# Mutating a nanobody against prefoldin subunit alpha

Target, archaeal prefoldin subunit alpha: MTNEELLQRAVMLKQQSEEIEKQLDFVSEQIKDMEQFSENLGVLQDEGAGEILANIGRGVHMKVDTKEGEKLFVEVGAGVLVRKTPEEAREVVKEQIRKFNEARRQLTAQLQEYASQFNEMLKEIEKLKKGE

Starting nanobody, numbered sequentially like the target: QVQLQESGGGSVQPGGSLTLSCAASGYTGIILAMGWFRQAPGKENEGVAAISTILGSTTYADSVKGRFTISRDNAKDTVYLRMNSLKPEDTAIYYCASDLQPSLSRRGPSYWGQGTQVTVSS

Here is the predicted structure of the unmutated complex.
């Protein structure tokens, strides 16, 4: 592999790593949002009937009145809503978090592999410069 | 690097059916979402359907709900758009797209196919 080919491949690995970092940022943001949503569902479970502050996103909270054992409306596709308890909805969200965490683990492992390949290529480039 | 290859377009009479497919290759990391957009002559590009590869959940434009179905082949990086009860207003170039994240800092898909023509006329 020529010196020029090694440099071109190193640039490509850096660009690929940057794309994985963007994907990790997205996945991590989704996990953070889902964890907050799960925590809000936990408040509905624990408080029962009463007045609560519901986080409706971006740090905005709304006072709502709830009844004991009140079910939520959960969209399940094609515009269909079903009623679920806060506990049932929380279990759905926990499974979604698990799936995103698996995606995060896969992306992290690939980023570590690219970092290892990049370092190996820097060593090869240094060897070629010594012959100069 | 990412290649999205559409197929399945063509001409059909109103009320007819077509199925589009899109195969993805050459991507880095994970494809987070795939979907379909369309552009009719003289109109703006619009989202038609999308599927999350991580969750499997689907989203549809109101104009196609109940008529179109998006699905994904779990063993392949291929998504399908099954179009039933086609209307003349569905006539458009249909584009496959990936990484559909309009609600985040990204403002649309990162990668696009070349498009496939769908024509619905009597």

All structures and effects on binding below were computed, and none was measured.

## 1. G29N, L55F, L104P

The nanobody's Gly29 (CDR1) grazed target Ile20, Gln23, Leu107 and Gln110. Its Leu55 (CDR2) rested on target Gln96 and Phe100, while Leu104 (CDR3) had no lasting contact.

The short version for this mutant: much worse predicted binding. No reliable pose emerged, and the three mutations could not be judged separately.

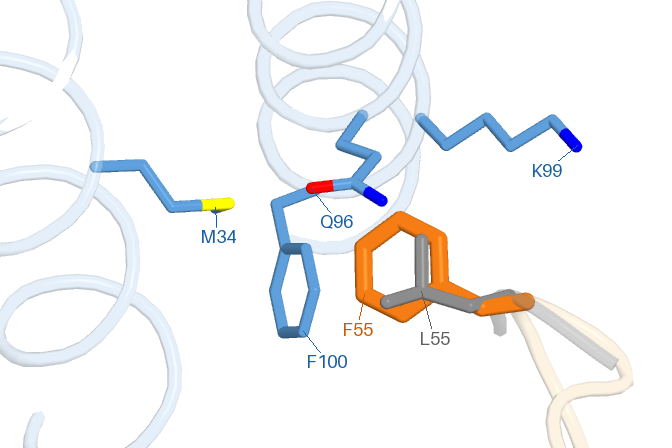
L55F overlaid on the parent pose near target Gln96 and Phe100, with the old side chain gray, the new one orange and target residues blue. Each close-up shows one of several predicted models, with close polar atoms joined by dashes; a bond that most other predictions lack is treated as absent in the text.

## 2. G29R, D99Y

Binder Gly29 became a long, charged arginine. Tyrosine replaced Asp99 (CDR3), which lay near the similarly charged target Glu19.

Predicted affinity appeared to end up far lower, with no dependable pose. Any relief of charge repulsion may have been outweighed by crowding at position 29.

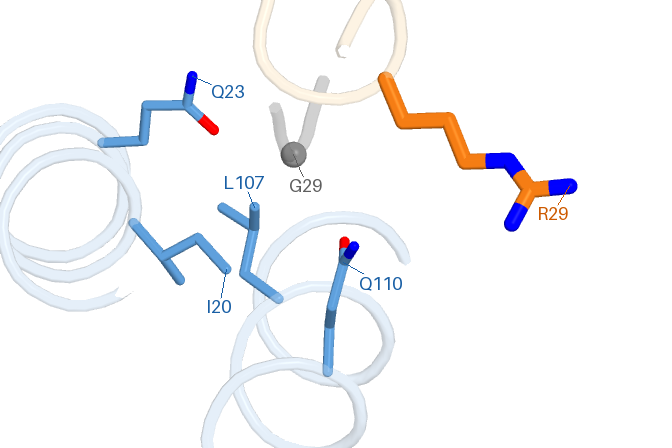
G29R overlaid on the parent pose near target Ile20, Gln23, Leu107 and Gln110.

## 3. G29N, Q101F

Asparagine again replaced the binder's lightly touching Gly29, now alongside a change at Gln101 (CDR3), which had no regular target partner.

With these mutations, the complex was expected to be much less stable. Its arrangement was uncertain, and suspicion fell on the recurring loss of glycine.

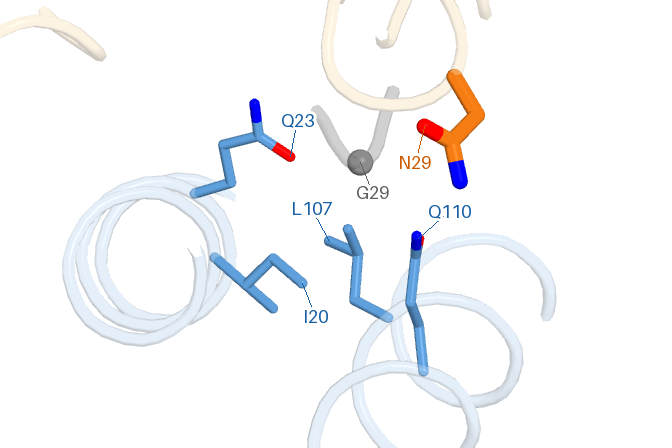
G29N overlaid on the parent pose near target Ile20, Gln23, Leu107 and Gln110.

## 4. G29S, I54L

Binder Gly29 gained only a small side chain. Ile54 (CDR2), which lay against target Lys99, Phe100 and Ala103, became its isomer leucine.

In brief, modelled binding was much worse, and no clear pose formed. Position 29 may have needed glycine's tiny size or backbone freedom, though I54L could also have been responsible.

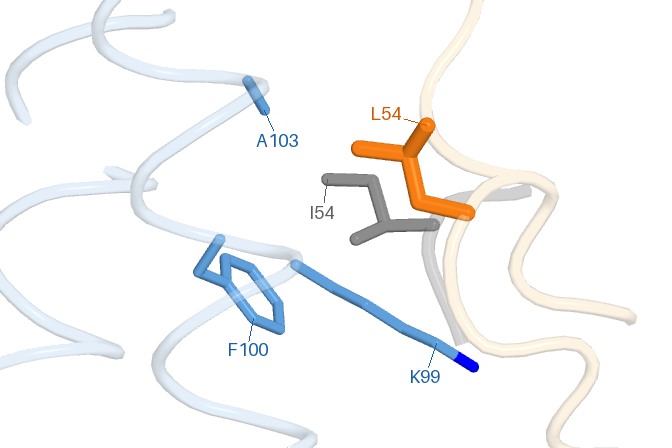
I54L overlaid on the parent pose near target Lys99, Phe100 and Ala103.

## 5. L32I, I54L

Binder Leu32 (CDR1) leaned on target Phe26, and Ile54 on the patch around target Phe100. Both mutations moved a side-chain branch while preserving hydrophobicity.

The pair seemed to leave computed affinity far lower, without a trustworthy pose. Shape, beyond hydrophobicity alone, probably mattered at one or both sites.

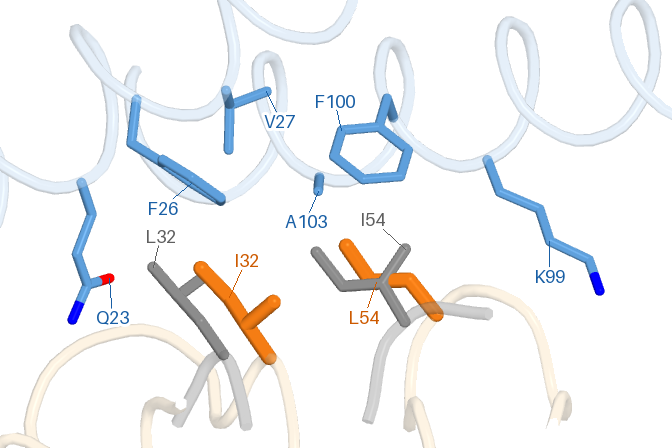
L32I and I54L near target Phe26, Lys99, Phe100 and Ala103.

## 6. L32V, S103D, R106P

Valine shortened binder Leu32, the partner of target Phe26. Ser103 and Arg106 in CDR3 had no persistent contacts.

Given these changes, the modelled complex was far less stable and had no settled geometry. Valine may have fitted Phe26 poorly, or the added charge and proline may have disturbed CDR3.

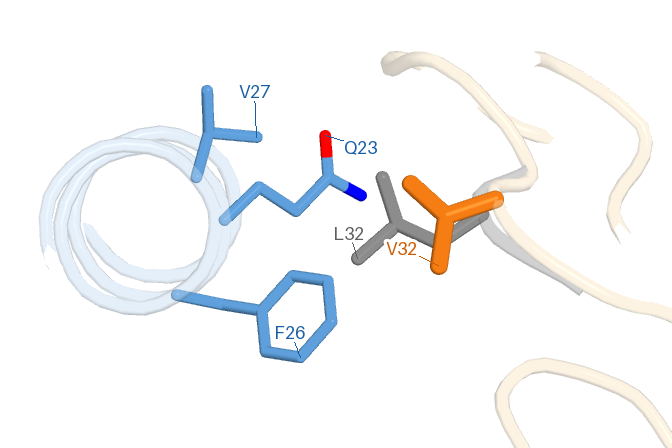
L32V overlaid on the parent pose near target Gln23, Phe26 and Val27.

## 7. T28N, L32E, L104R

Binder Thr28 (CDR1) touched target Gln16 and Ile20, and its backbone hydrogen-bonded to Gln23. Binder Leu32 met target Phe26, while Leu104 had no consistent partner.

The summary here: predicted binding was much weaker. No credible pose was found. Placing more polar groups against hydrophobic Ile20 and Phe26 was a plausible cause.

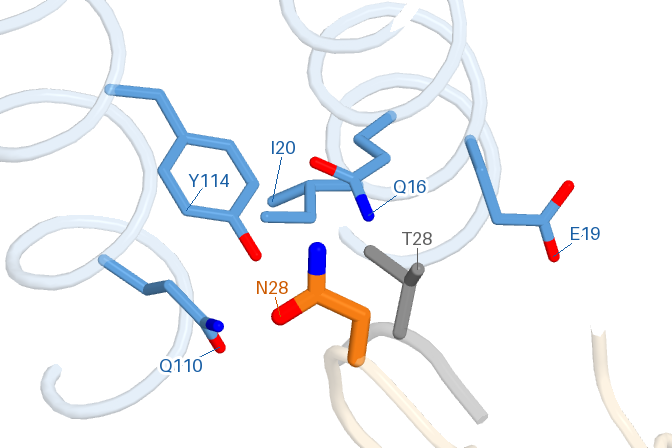
T28N overlaid on the parent pose near target Gln16, Glu19 and Ile20.

## 8. L32I, L55I, Q101H

Two binder leucines became isoleucines: Leu32, beside target Phe26, and Leu55, beside target Gln96 and Phe100. Histidine replaced the unengaged Gln101.

Predicted affinity appeared to fall. The pose was unreliable, as with every earlier replacement of Leu32, hinting that its shape mattered.

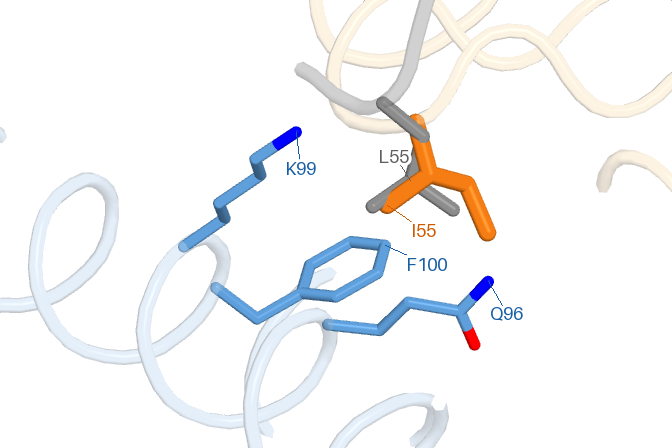
L55I near target Gln96, Lys99 and Phe100.

## 9. L55Y, L104Y

Tyrosines replaced binder Leu55, which contacted target Gln96 and Phe100, and Leu104, which held no steady contact.

With both tyrosines, the complex was expected to be less stable. No convincing pose was available to show which was at fault.

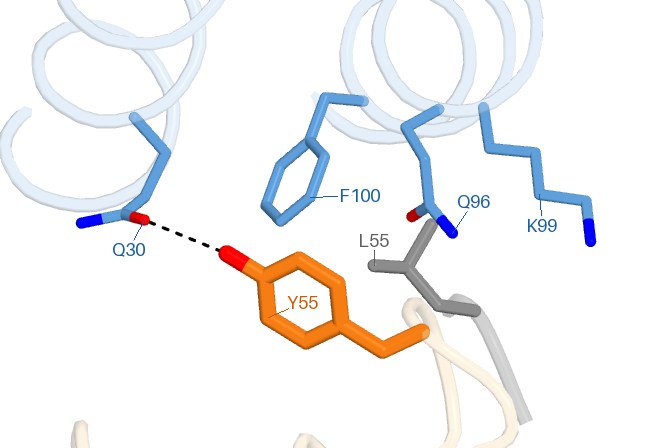
L55Y near target Gln96, Lys99 and Phe100.

## 10. T28V, L100K

Valine swapped a hydroxyl for a methyl at binder Thr28, the neighbor of target Gln16, Ile20 and Gln23. Lysine replaced Leu100 (CDR3), which had no stable contact.

The short version for this pair: better predicted binding. The mutant became the parent sequence. Val28 kept target Gln16 and Ile20 and gained Tyr114, though the backbone bond to Gln23 was lost. Binder Lys100 settled against target Glu19. A more hydrophobic fit and a positive charge near an acid could each have helped.

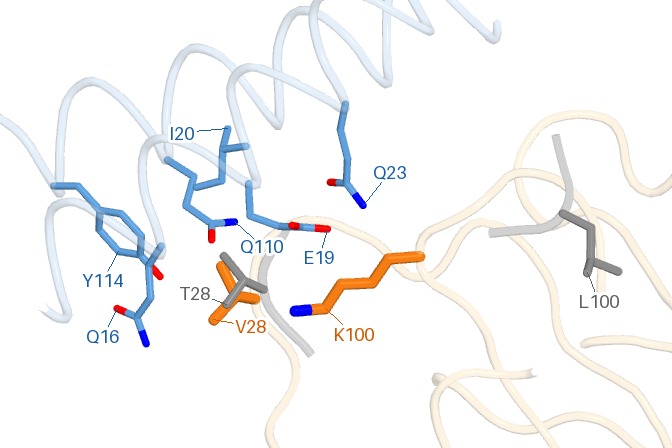
T28V and L100K near target Gln16, Glu19, Ile20 and Tyr114.

## 11. I30V, G56D, Q101G

Binder Ile30 (CDR1) sat against target Ala103 and Leu107, with a backbone hydrogen bond to Gln23. Neither Gly56 (CDR2) nor Gln101 consistently reached the target.

This trio seemed to leave predicted affinity far below that of the new parent sequence. With no firm pose, the contacts offered no explanation.

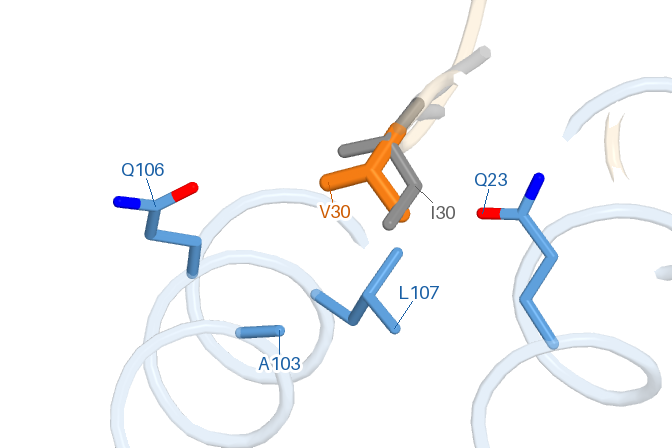
I30V near target Gln23, Ala103, Gln106 and Leu107.

## 12. L32Q, I54T, L55F

Binder Leu32 touched target Phe26. Ile54 and Leu55 both met target Lys99 and Phe100, and also reached Ala103 and Gln96, respectively.

Once these were altered, the computed complex was much less stable and lacked a reliable pose. Polar residues at 32 and 54 probably suited the target's phenylalanines poorly.

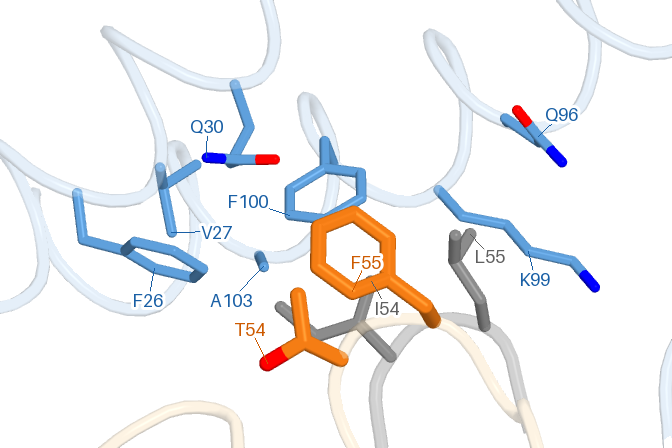
L55F and I54T overlaid on the parent pose near target Gln96, Lys99, Phe100 and Ala103.

## 13. I30F, L55G

Binder Ile30, beside target Ala103 and Leu107, was enlarged. Leu55 lost the side chain that met target Gln96, Lys99 and Phe100.

In short, binding was expected to be worse. The nanobody adopted a different pose, in which Phe30 kept the backbone bond to target Gln23 and touched Ile20, Leu107 and Gln110. Gly55 made no lasting contact. The ring's bulk, the lost CDR2 packing, or both may have been costly.

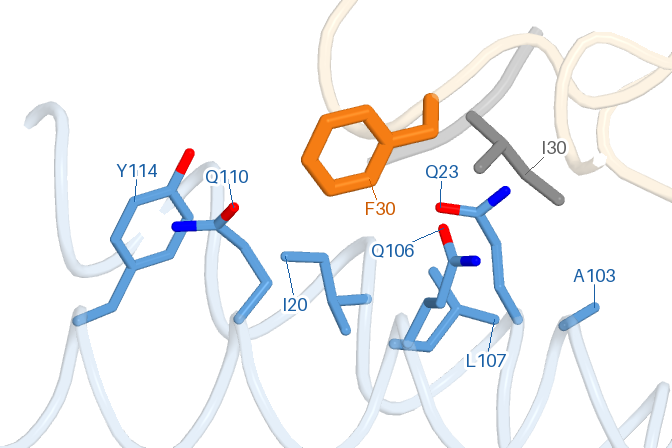
I30F near target Ile20, Gln23, Leu107 and Gln110.

## 14. I30V, L55Y, G56D

Valine trimmed binder Ile30, next to target Gln23, Ala103 and Leu107. Tyrosine replaced Leu55, next to target Gln96, Lys99 and Phe100, and aspartate replaced the unengaged Gly56.

Predicted affinity appeared to rise, and this mutant became the parent sequence. In a shifted pose, Val30 kept the bond to target Gln23 and met Gln106 and Leu107. Tyr55 rested on target Gln96, and Asp56 brushed the oppositely charged Lys99. Binder Lys100 left target Glu19 to pack against Gln23 and form a backbone hydrogen bond with it, while binder Ile54 lost target Ala103.

All three mutations had appeared in losing mutants, so context evidently mattered. Mutant 11 also carried I30V and G56D, suggesting that Q101G had hurt there, that L55Y helped here, or both.

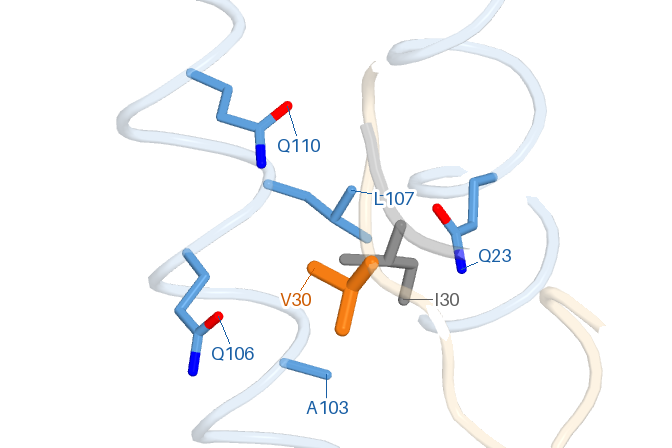
I30V near target Gln23, Gln106 and Leu107.

## 15. K100R, L104P

Binder Lys100 packed against target Gln23 and bonded to it through the backbone. Leu104 still had no regular partner.

With arginine and proline installed, the complex was predicted to be far less stable. Arg100 kept the Gln23 contacts and added packing and a salt bridge with target Glu19, while Pro104 remained unengaged. However, binder Val28 lost target Tyr114, and binder Arg72 approached the likewise positive target Lys99. These changes, or proline's constraint on CDR3, may have outweighed the salt bridge.

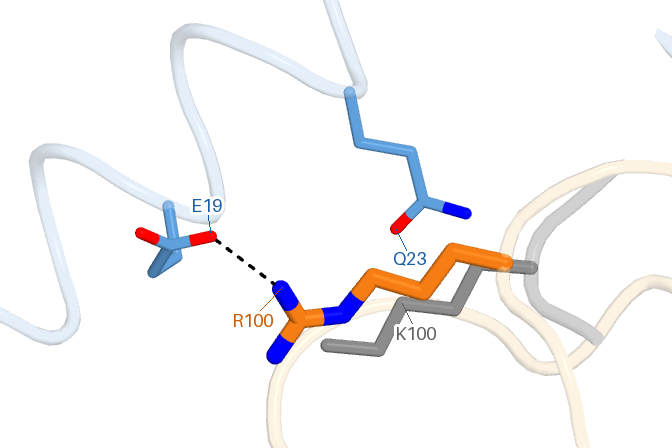
K100R near target Glu19 and Gln23.

## What the predictions favored

Mutant 14 was the best overall, carrying T28V, I30V, L55Y, G56D and L100K. Its predicted binding was far better than the starting nanobody's, although the modelled interface was only moderately confident.

Final sequence: QVQLQESGGGSVQPGGSLTLSCAASGYVGVILAMGWFRQAPGKENEGVAAISTIYDSTTYADSVKGRFTISRDNAKDTVYLRMNSLKPEDTAIYYCASDKQPSLSRRGPSYWGQGTQVTVSS

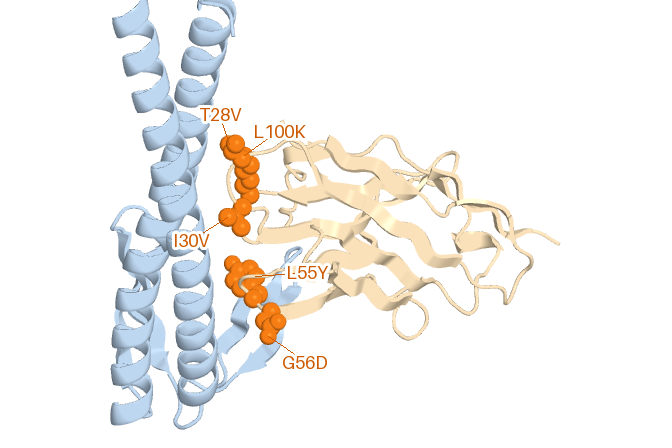
The final complex, with the target pale blue, the nanobody pale orange and mutated side chains as orange spheres.

On this mostly helical surface, the predictions favored compact hydrophobic side chains in CDR1: Val28 against target Gln16, Glu19, Ile20 and Tyr114, and Val30 against Gln106 and Leu107. Backbone hydrogen bonds joined binder Gly29 to target Gln110, and binder Val30 and Lys100 to target Gln23. In CDR2, the predictions favored branched, hydrophobic Ile54 against target Gln96, Lys99 and Phe100, aromatic Tyr55 on Gln96, and acidic Asp56 near Lys99. In CDR3, they favored lysine at 100, with Pro102 covering target Phe26 and Phe100.

They disfavored mutants that added a side chain at binder position 29 or replaced Leu32, Ile54, Gln101 or Leu104, even though the last two made no steady contact. Because mutations always came in groups, these cautions applied to combinations, and no single mutation could be given the credit or blame.